# An antibody Fv against a Paraburkholderia FCD domain-containing protein

Target sequence: MERLFLTRSRAIEKIMVRRRVVSDALDDRHATDTDALRAELAELERMLLDVRAGRANEFVIHESVAQHCFVMPD

Starting Fv: VH: EVQLVQSGAEVKKPGASVKVSCKASGYTFTDHAMHWVRQAPGQGLEWIGGIFPGSGNTFYRRKFQGRVTMTADTSTSTVYMELSSLRSEDTAVYYCARNLDFSWNFEYWGQGTLVTVSS VL: DVQVTQSPSSLSASVGDRVTITCRSSESLLEELLELLVSWYLHKPGKAPQLLIYEASNRASGVPDRFSGSGSGTDFTLTISSLQPEDFATYYCQQDNFLDVTFGQGTKVEIK

Predicted starting complex, target first:
Amino acid sequence: MERLFLTRSRAIEKIMVRRRVVSDALDDRHATDTDALRAELAELERMLLDVRAGRANEFVIHESVAQHCFVMPD
Amino acid sequence: EVQLVQSGAEVKKPGASVKVSCKASGYTFTDHAMHWVRQAPGQGLEWIGGIFPGSGNTFYRRKFQGRVTMTADTSTSTVYMELSSLRSEDTAVYYCARNLDFSWNFEYWGQGTLVTVSS
Amino acid sequence: DVQVTQSPSSLSASVGDRVTITCRSSESLLEELLELLVSWYLHKPGKAPQLLIYEASNRASGVPDRFSGSGSGTDFTLTISSLQPEDFATYYCQQDNFLDVTFGQGTKVEIK
């Protein structure tokens, strides 16, 4: 598991980039496992709002490897 | 204080491209996304897209995908928006805008750049 | 595509009137989160837009107390409790969809 230390802006960007990947996969006309993708999308959106608000200062993004992200103090 | 200063008005012919600049000051340039919003005469506000200046990652409204390119120059704290294949309906005032700290609400705006597309 | 619809498109009012503008979002997947994503702006010709309300109900810095926002679900309201001469302008609601931002079509508030 990779560990990343990010500014809040960089953390927000990272969640949004992953959200775009999931959203694009849902728009694929060949998509077949849409329930799991919708669940991940909802989780990413909740995570994004919690990080924006300062309610969460760590999260995990699952790409090729799991990345454990820590938001540095402002 | 945060300031966003845009380049001057442009007059273009249909089919041309326009590149508008937005120079930021008063904050750490790479800590915030920069957005572009336009208003055509008699129309409402229309969001075009934005850029994360540190990485260069962009996100565009689907309508503009393929015609808009946004770039950032961190050495000058300047964002650029280029719109190609101009049509008369692209005549508008173009604004750069910075989001509030951690939300996607536009607290700070440039003065606007009038782009006129006429034959 | 998310649609954000304002009502009314225009209205005429006098100084001192209470004005109410509504905003409705078509987005249902974000319904529980929409109040965190909605903002209101004031816009006058020749000037940049001005943020009035963010997260549905929070006044931006320097915005007078006569401006208030409310709402939940997909329906949101901007209220001006006592209209002033400087408040004649076009008002926009805005929804943040993370990597896409949608403005309502605007509500023009004109002097009666």

The site on this FCD domain-containing protein was largely helical, formed mainly by one stretch from Arg8 to Arg20 and another from Glu45 to Arg52. Its arginines lay among hydrophobic residues such as Ile12, Met16, Leu48 and Leu49.

Binder residues are marked VH or VL, unmarked residues belong to the target, and numbering is sequential along each chain. All structures and outcomes here were computed, and none was measured.

## The VL loops and the Leu49 surface

Trial 1, VL F98W in CDR-L3, left predicted binding unchanged. Like the phenylalanine, the tryptophan lay against Arg19, Glu45, Leu48 and Leu49. It added a backbone hydrogen bond to Arg52, and CDR-L1 made further contacts, but the smaller ring apparently sufficed.

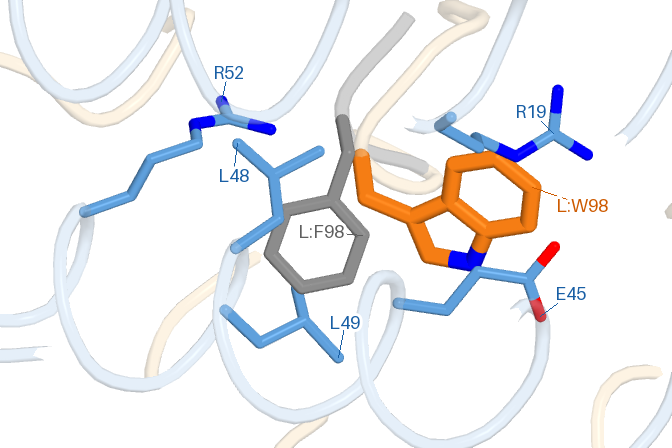
VL F98W beside Arg19, Leu48, Leu49 and Arg52, with the old side chain gray, the new one orange and target residues blue. Only one of the repeated predictions is pictured each time, with dashes for its possible hydrogen bonds; some don't hold up in repeat predictions, and the text doesn't count them.

Trial 2 paired VL L30F with VL N97L and was computed to be neutral. In CDR-L1, VL Phe30 only grazed Arg46, as the leucine had grazed Glu45. VL Leu97 settled against Leu49, whereas the asparagine had hardly reached Arg19. VH Phe102 lost Ile12, possibly offsetting that gain.

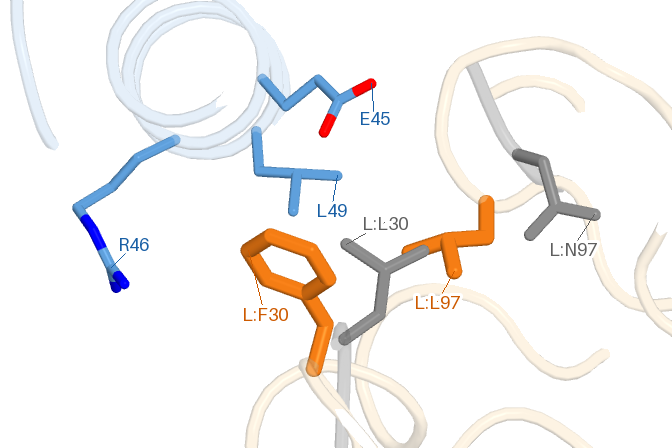
VL L30F and N97L with Glu45, Arg46 and Leu49.

With VL V101A in trial 3, predicted binding stayed level. Neither side chain at this CDR-L3 position kept contact with the target.

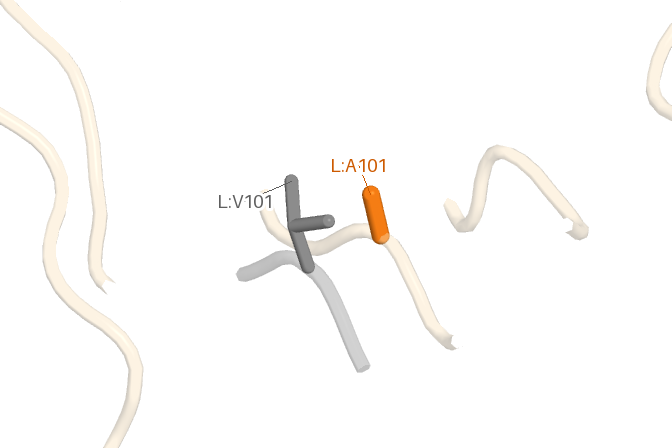
VL V101A, with no target residue nearby.

## CDR-H3 and the neighboring VL loops

Trial 4, VH S103N, made no appreciable difference to predicted binding. The longer asparagine hydrogen-bonded to Arg52, which serine had only brushed. However, VH Phe102 stopped resting on that arginine, so one interaction may simply have replaced another.

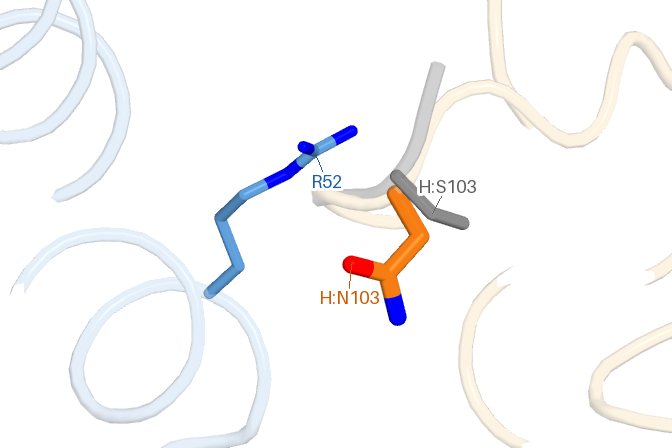
VH S103N beside Arg52.

In trial 5, VH W104K was computed to be neutral. An aromatic ring on Met16 gave way to a positive charge near Arg52. Both changes would ordinarily be costly, and the contacts did not explain the tolerance.

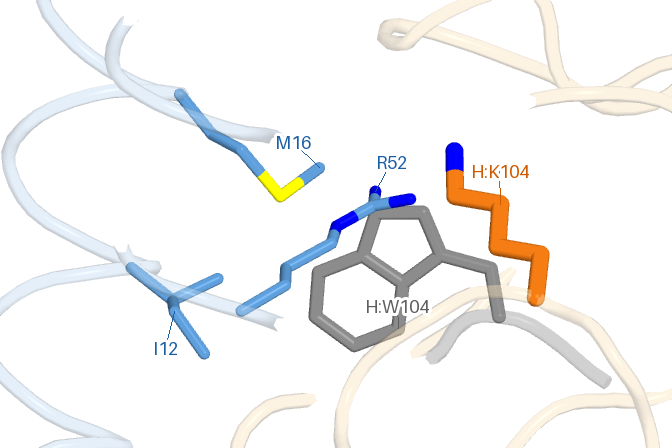
VH W104K with Ile12, Met16 and Arg52.

After VL L33P in trial 6, predicted binding was unchanged. Proline gave up the leucine's contact with Leu49, but VL Glu32 took over that surface, perhaps compensating.

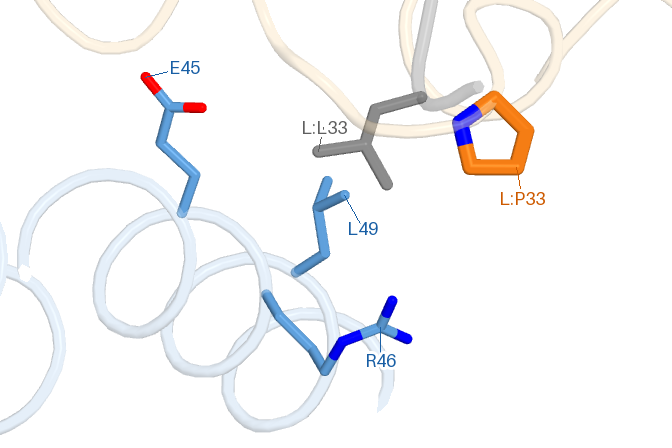
VL L33P with Glu45, Arg46 and Leu49.

Trial 7 combined VH F102Y and VL F98S, with no net effect on predicted binding. The tyrosine kept Arg8 and Arg52, lost Ile12 and hydrogen-bonded to Asp74. The small serine surrendered the broad packing of VL Phe98. A gain at one position could have hidden a loss at the other.

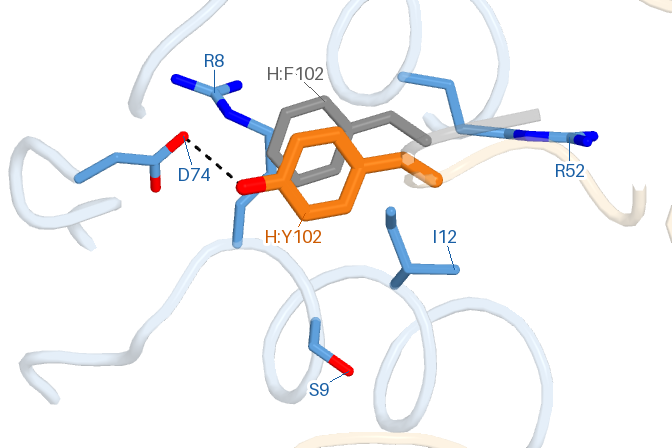
VH F102Y with Arg8, Ile12, Arg52 and Asp74.

## CDR-L3 and CDR-H2

Trial 8, VL L99W, was computed to be neither favorable nor unfavorable. The leucine had leaned on Arg20, whereas tryptophan reached Met16, Arg19, Glu45 and Leu48. Adjacent VL Phe98 lost Arg19, suggesting that the two rings partly competed for one surface.

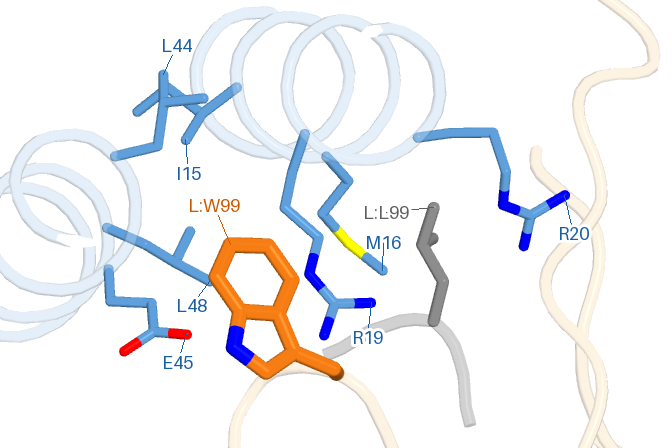
VL L99W with Met16, Arg19, Arg20, Glu45 and Leu48.

Trial 9, VL V101Y, was predicted to boost binding, and this variant replaced the starting design as the running best. Tyrosine, like valine, made no lasting target contact. Elsewhere, VH Phe102 traded Arg8 and Ile12 for Ala53, and VH Asp31 lost its backbone hydrogen bond to Ser9. These changes did not explain the gain. Since alanine had been neutral here, the larger ring may have helped by supporting the loops from within the Fv.

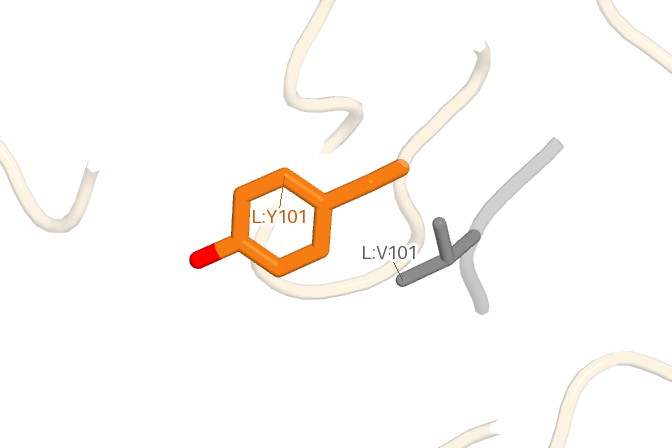
VL V101Y, with no target residue nearby.

VH S55H, in trial 10, left predicted binding where it was. Serine's hydrogen bond to Glu13 was replaced by histidine's hydrogen bond and packing with Arg10, apparently an even exchange for CDR-H2.

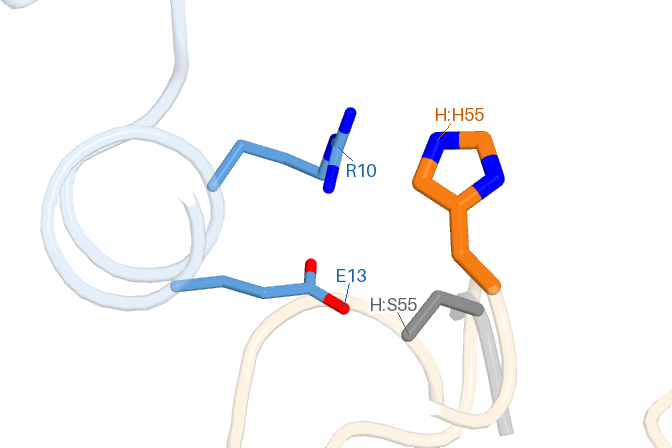
VH S55H with Arg10 and Glu13.

With VL D96S in trial 11, predicted binding was greatly improved, and the substitution joined VL V101Y in the running best. The CDR-L3 aspartate had formed a salt bridge with Arg52, while serine had no stable target partner. The Fv shifted on the target, and VH Phe102 left Ala53 to lie against Arg8, Ser9 and Ile12. A salt bridge must repay the cost of stripping water from its charges, and this one may also have held the Fv in a poorer orientation.

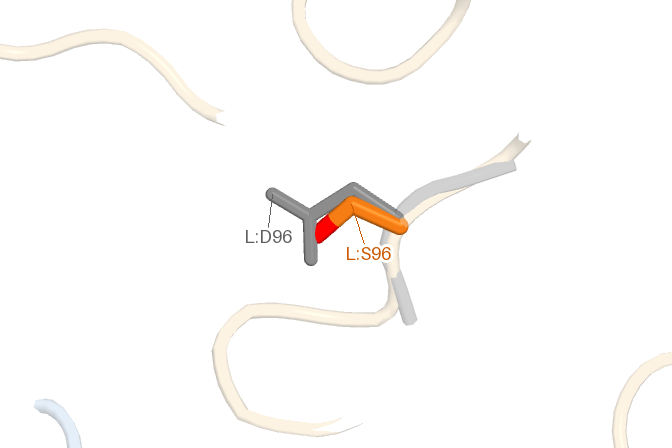
VL D96S, with no target residue close enough to draw.

Trial 12, VH G54E, was computed to be neutral. Glutamate lay along Arg10, which glycine had scarcely reached, but the opposite charges formed no salt bridge.

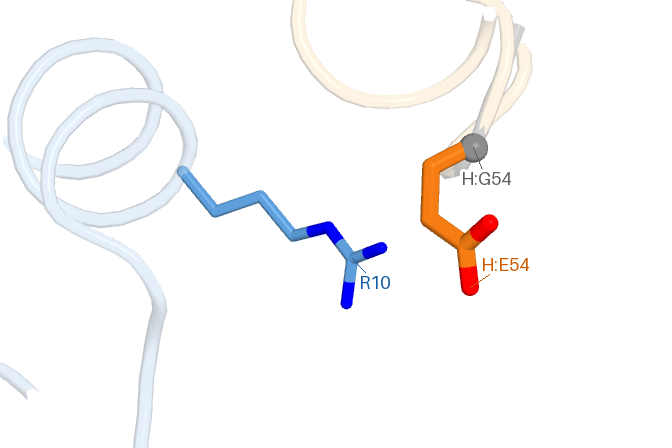
VH G54E beside Arg10.

## The aromatic residues of the CDR3 loops

Trial 13, VL F98V, was predicted to diminish binding sharply. In the running best, the phenylalanine spanned Met16, Arg19 and Leu48, whereas valine met only Glu45 and Leu48. The Fv moved, and VH Phe102 lost Ser9, Ile12 and its backbone hydrogen bond to Arg52. The ring probably steadied this orientation by bridging both helical stretches. Serine had been tolerated here in trial 7, but alongside another substitution and before the shift of trial 11, so the need for a ring seemed to depend on context.

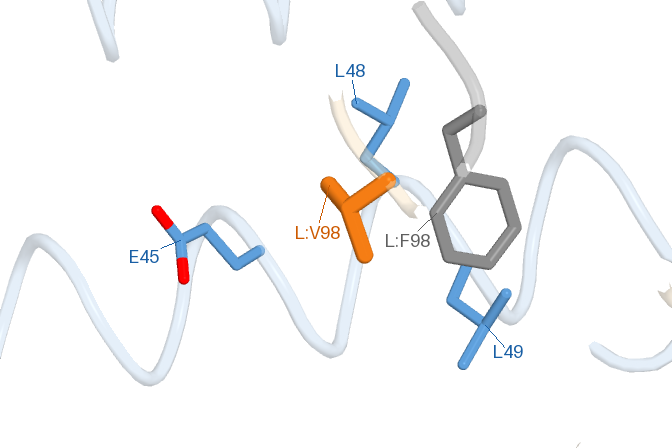
VL F98V with Glu45, Leu48 and Leu49.

Trial 14 introduced VH F102M and VL L33F, and predicted binding was unchanged. Methionine lost Ser9 but retained Arg8, Ile12 and the backbone bond to Arg52. VL Phe33 covered Glu45 and Leu49 as leucine had. Each hydrophobic replacement appeared to do much the same job as its predecessor.

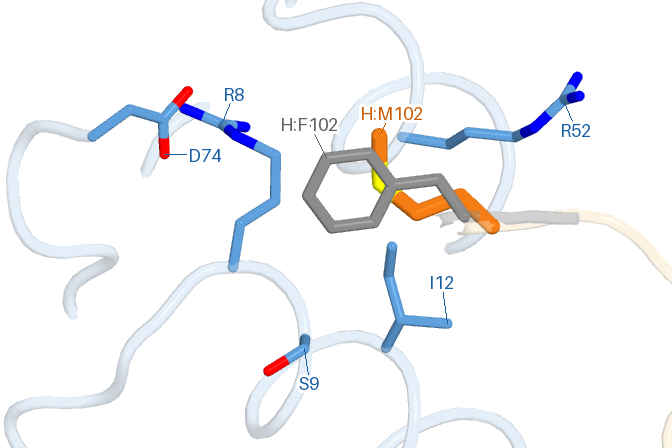
VH F102M with Arg8, Ser9, Ile12 and Arg52.

## The VH loops and CDR-L1

In trial 15, VH A33W with VH P53V was computed to be favorable, and both entered the running best. In CDR-H1, tryptophan reached Glu13 and Met16, where alanine had made no regular contact. Neither proline nor valine at VH position 53 engaged the target. Nearby, VH Phe52 exchanged Met16 for Ser9 and Arg10, and VH Asp31 settled against Thr7. The tryptophan's broad ring was the more obvious contributor, although the two substitutions were not tested separately.

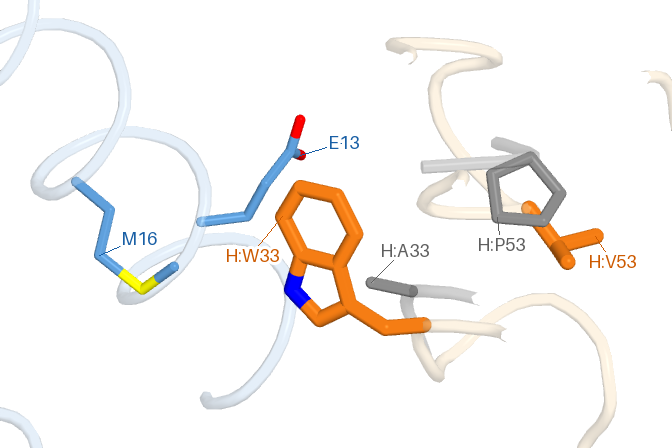
VH A33W and P53V with Glu13 and Met16.

With VL L36P in trial 16, predicted binding was greatly reduced. The leucine had only skimmed Leu49 and Arg52, and proline held no contact. VL Leu33 lost Glu45, while VL Glu35 gained a salt bridge with Arg52. So little direct contact was lost that proline, with its constrained backbone and missing amide hydrogen, may instead have distorted CDR-L1.

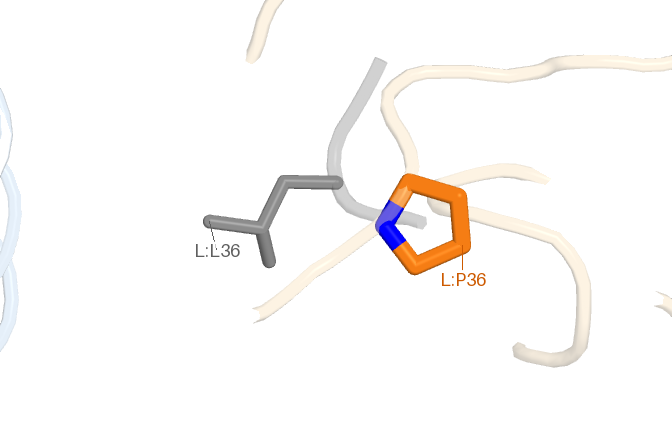
VL L36P, with no target residue close enough to draw.

Trial 17, VH W33H, was computed to be strongly unfavorable. The smaller, more polar histidine made only glancing contact with Glu13 and Met16, and VH Phe52 lost Ser9. Because VH Val53 remained, the result supported a role for tryptophan's packing in this design, without showing whether the valine also helped.

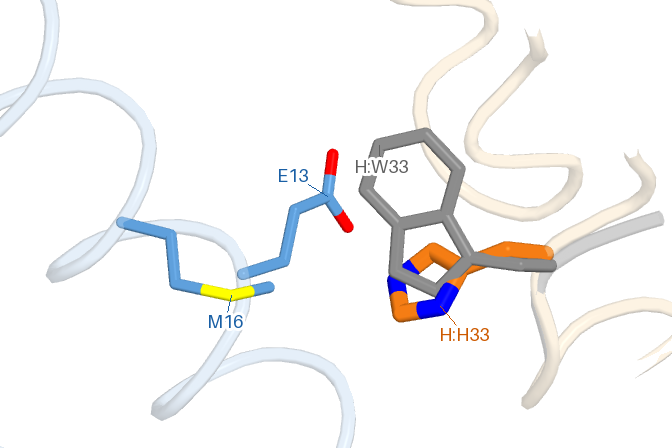
VH W33H with Glu13 and Met16.

VH F102D, in trial 18, was predicted to diminish binding greatly. Aspartate stayed against Arg8, formed a salt bridge with it and kept the backbone bond to Arg52. It lost Ser9 and Ile12, however, and VH Asp31 parted from Thr7. Tyrosine and methionine had been tolerated in paired substitutions, so this position probably needed a large, uncharged side chain more than a counterion for Arg8.

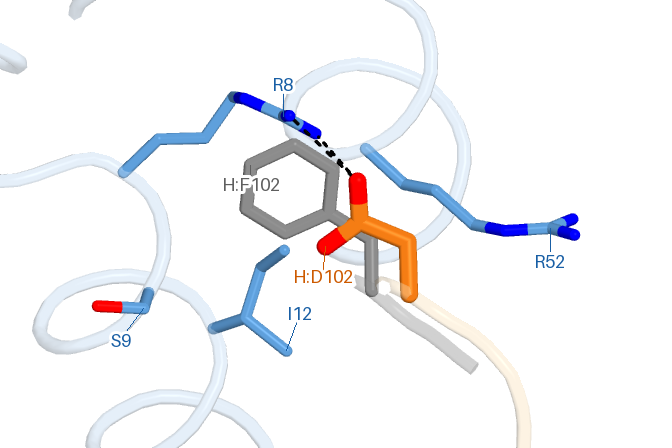
VH F102D with Arg8, Ser9, Ile12 and Arg52.

## The whole interface

The best design overall came from trial 15 and carried VH A33W, VH P53V, VL D96S and VL V101Y. Its predicted binding was greatly improved over the start, and its interface was modelled with confidence.

Final Fv: VH: EVQLVQSGAEVKKPGASVKVSCKASGYTFTDHWMHWVRQAPGQGLEWIGGIFVGSGNTFYRRKFQGRVTMTADTSTSTVYMELSSLRSEDTAVYYCARNLDFSWNFEYWGQGTLVTVSS VL: DVQVTQSPSSLSASVGDRVTITCRSSESLLEELLELLVSWYLHKPGKAPQLLIYEASNRASGVPDRFSGSGSGTDFTLTISSLQPEDFATYYCQQSNFLDYTFGQGTKVEIK

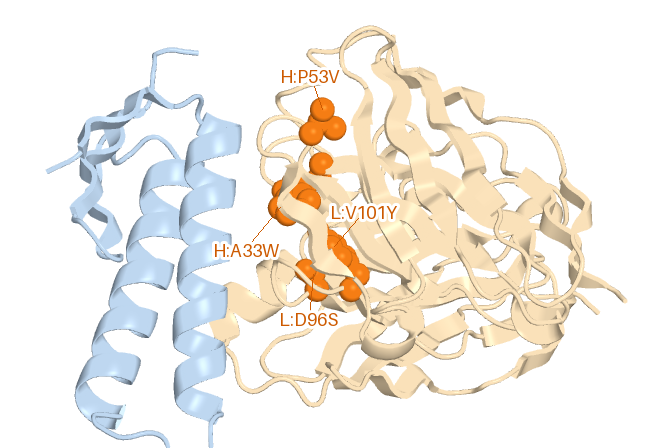
The final complex, with the target pale blue, the binder pale orange and side chains that differ from the start as orange spheres.

The predictions favored large hydrophobic side chains on this arginine-rich site: VH Trp33 over Glu13 and Met16, VL Phe98 across Met16, Arg19 and Leu48, and phenylalanine or methionine at VH position 102 against Arg8 and Ile12. VH Trp104 and VL Leu99 also surrounded Met16, though each had tolerated an earlier substitution. Polar contacts completed the interface, with VH Asp31 bonding to Thr7 and Ser9, VH Ser55 and VH Asn57 to Glu13, VL Asn97 to Arg19, and VL Glu55 to Arg52.

Away from direct contact, the predictions preferred serine to aspartate at VL position 96 and tyrosine to valine at VL position 101. In the later designs they disfavored smaller replacements for VH Trp33 or VL Phe98, aspartate at VH position 102 and proline at VL position 36. An added hydrogen bond or salt bridge to a target arginine was not enough to improve predicted binding, and preserving the packing around Ile12 and Met16 appeared to be the safer course.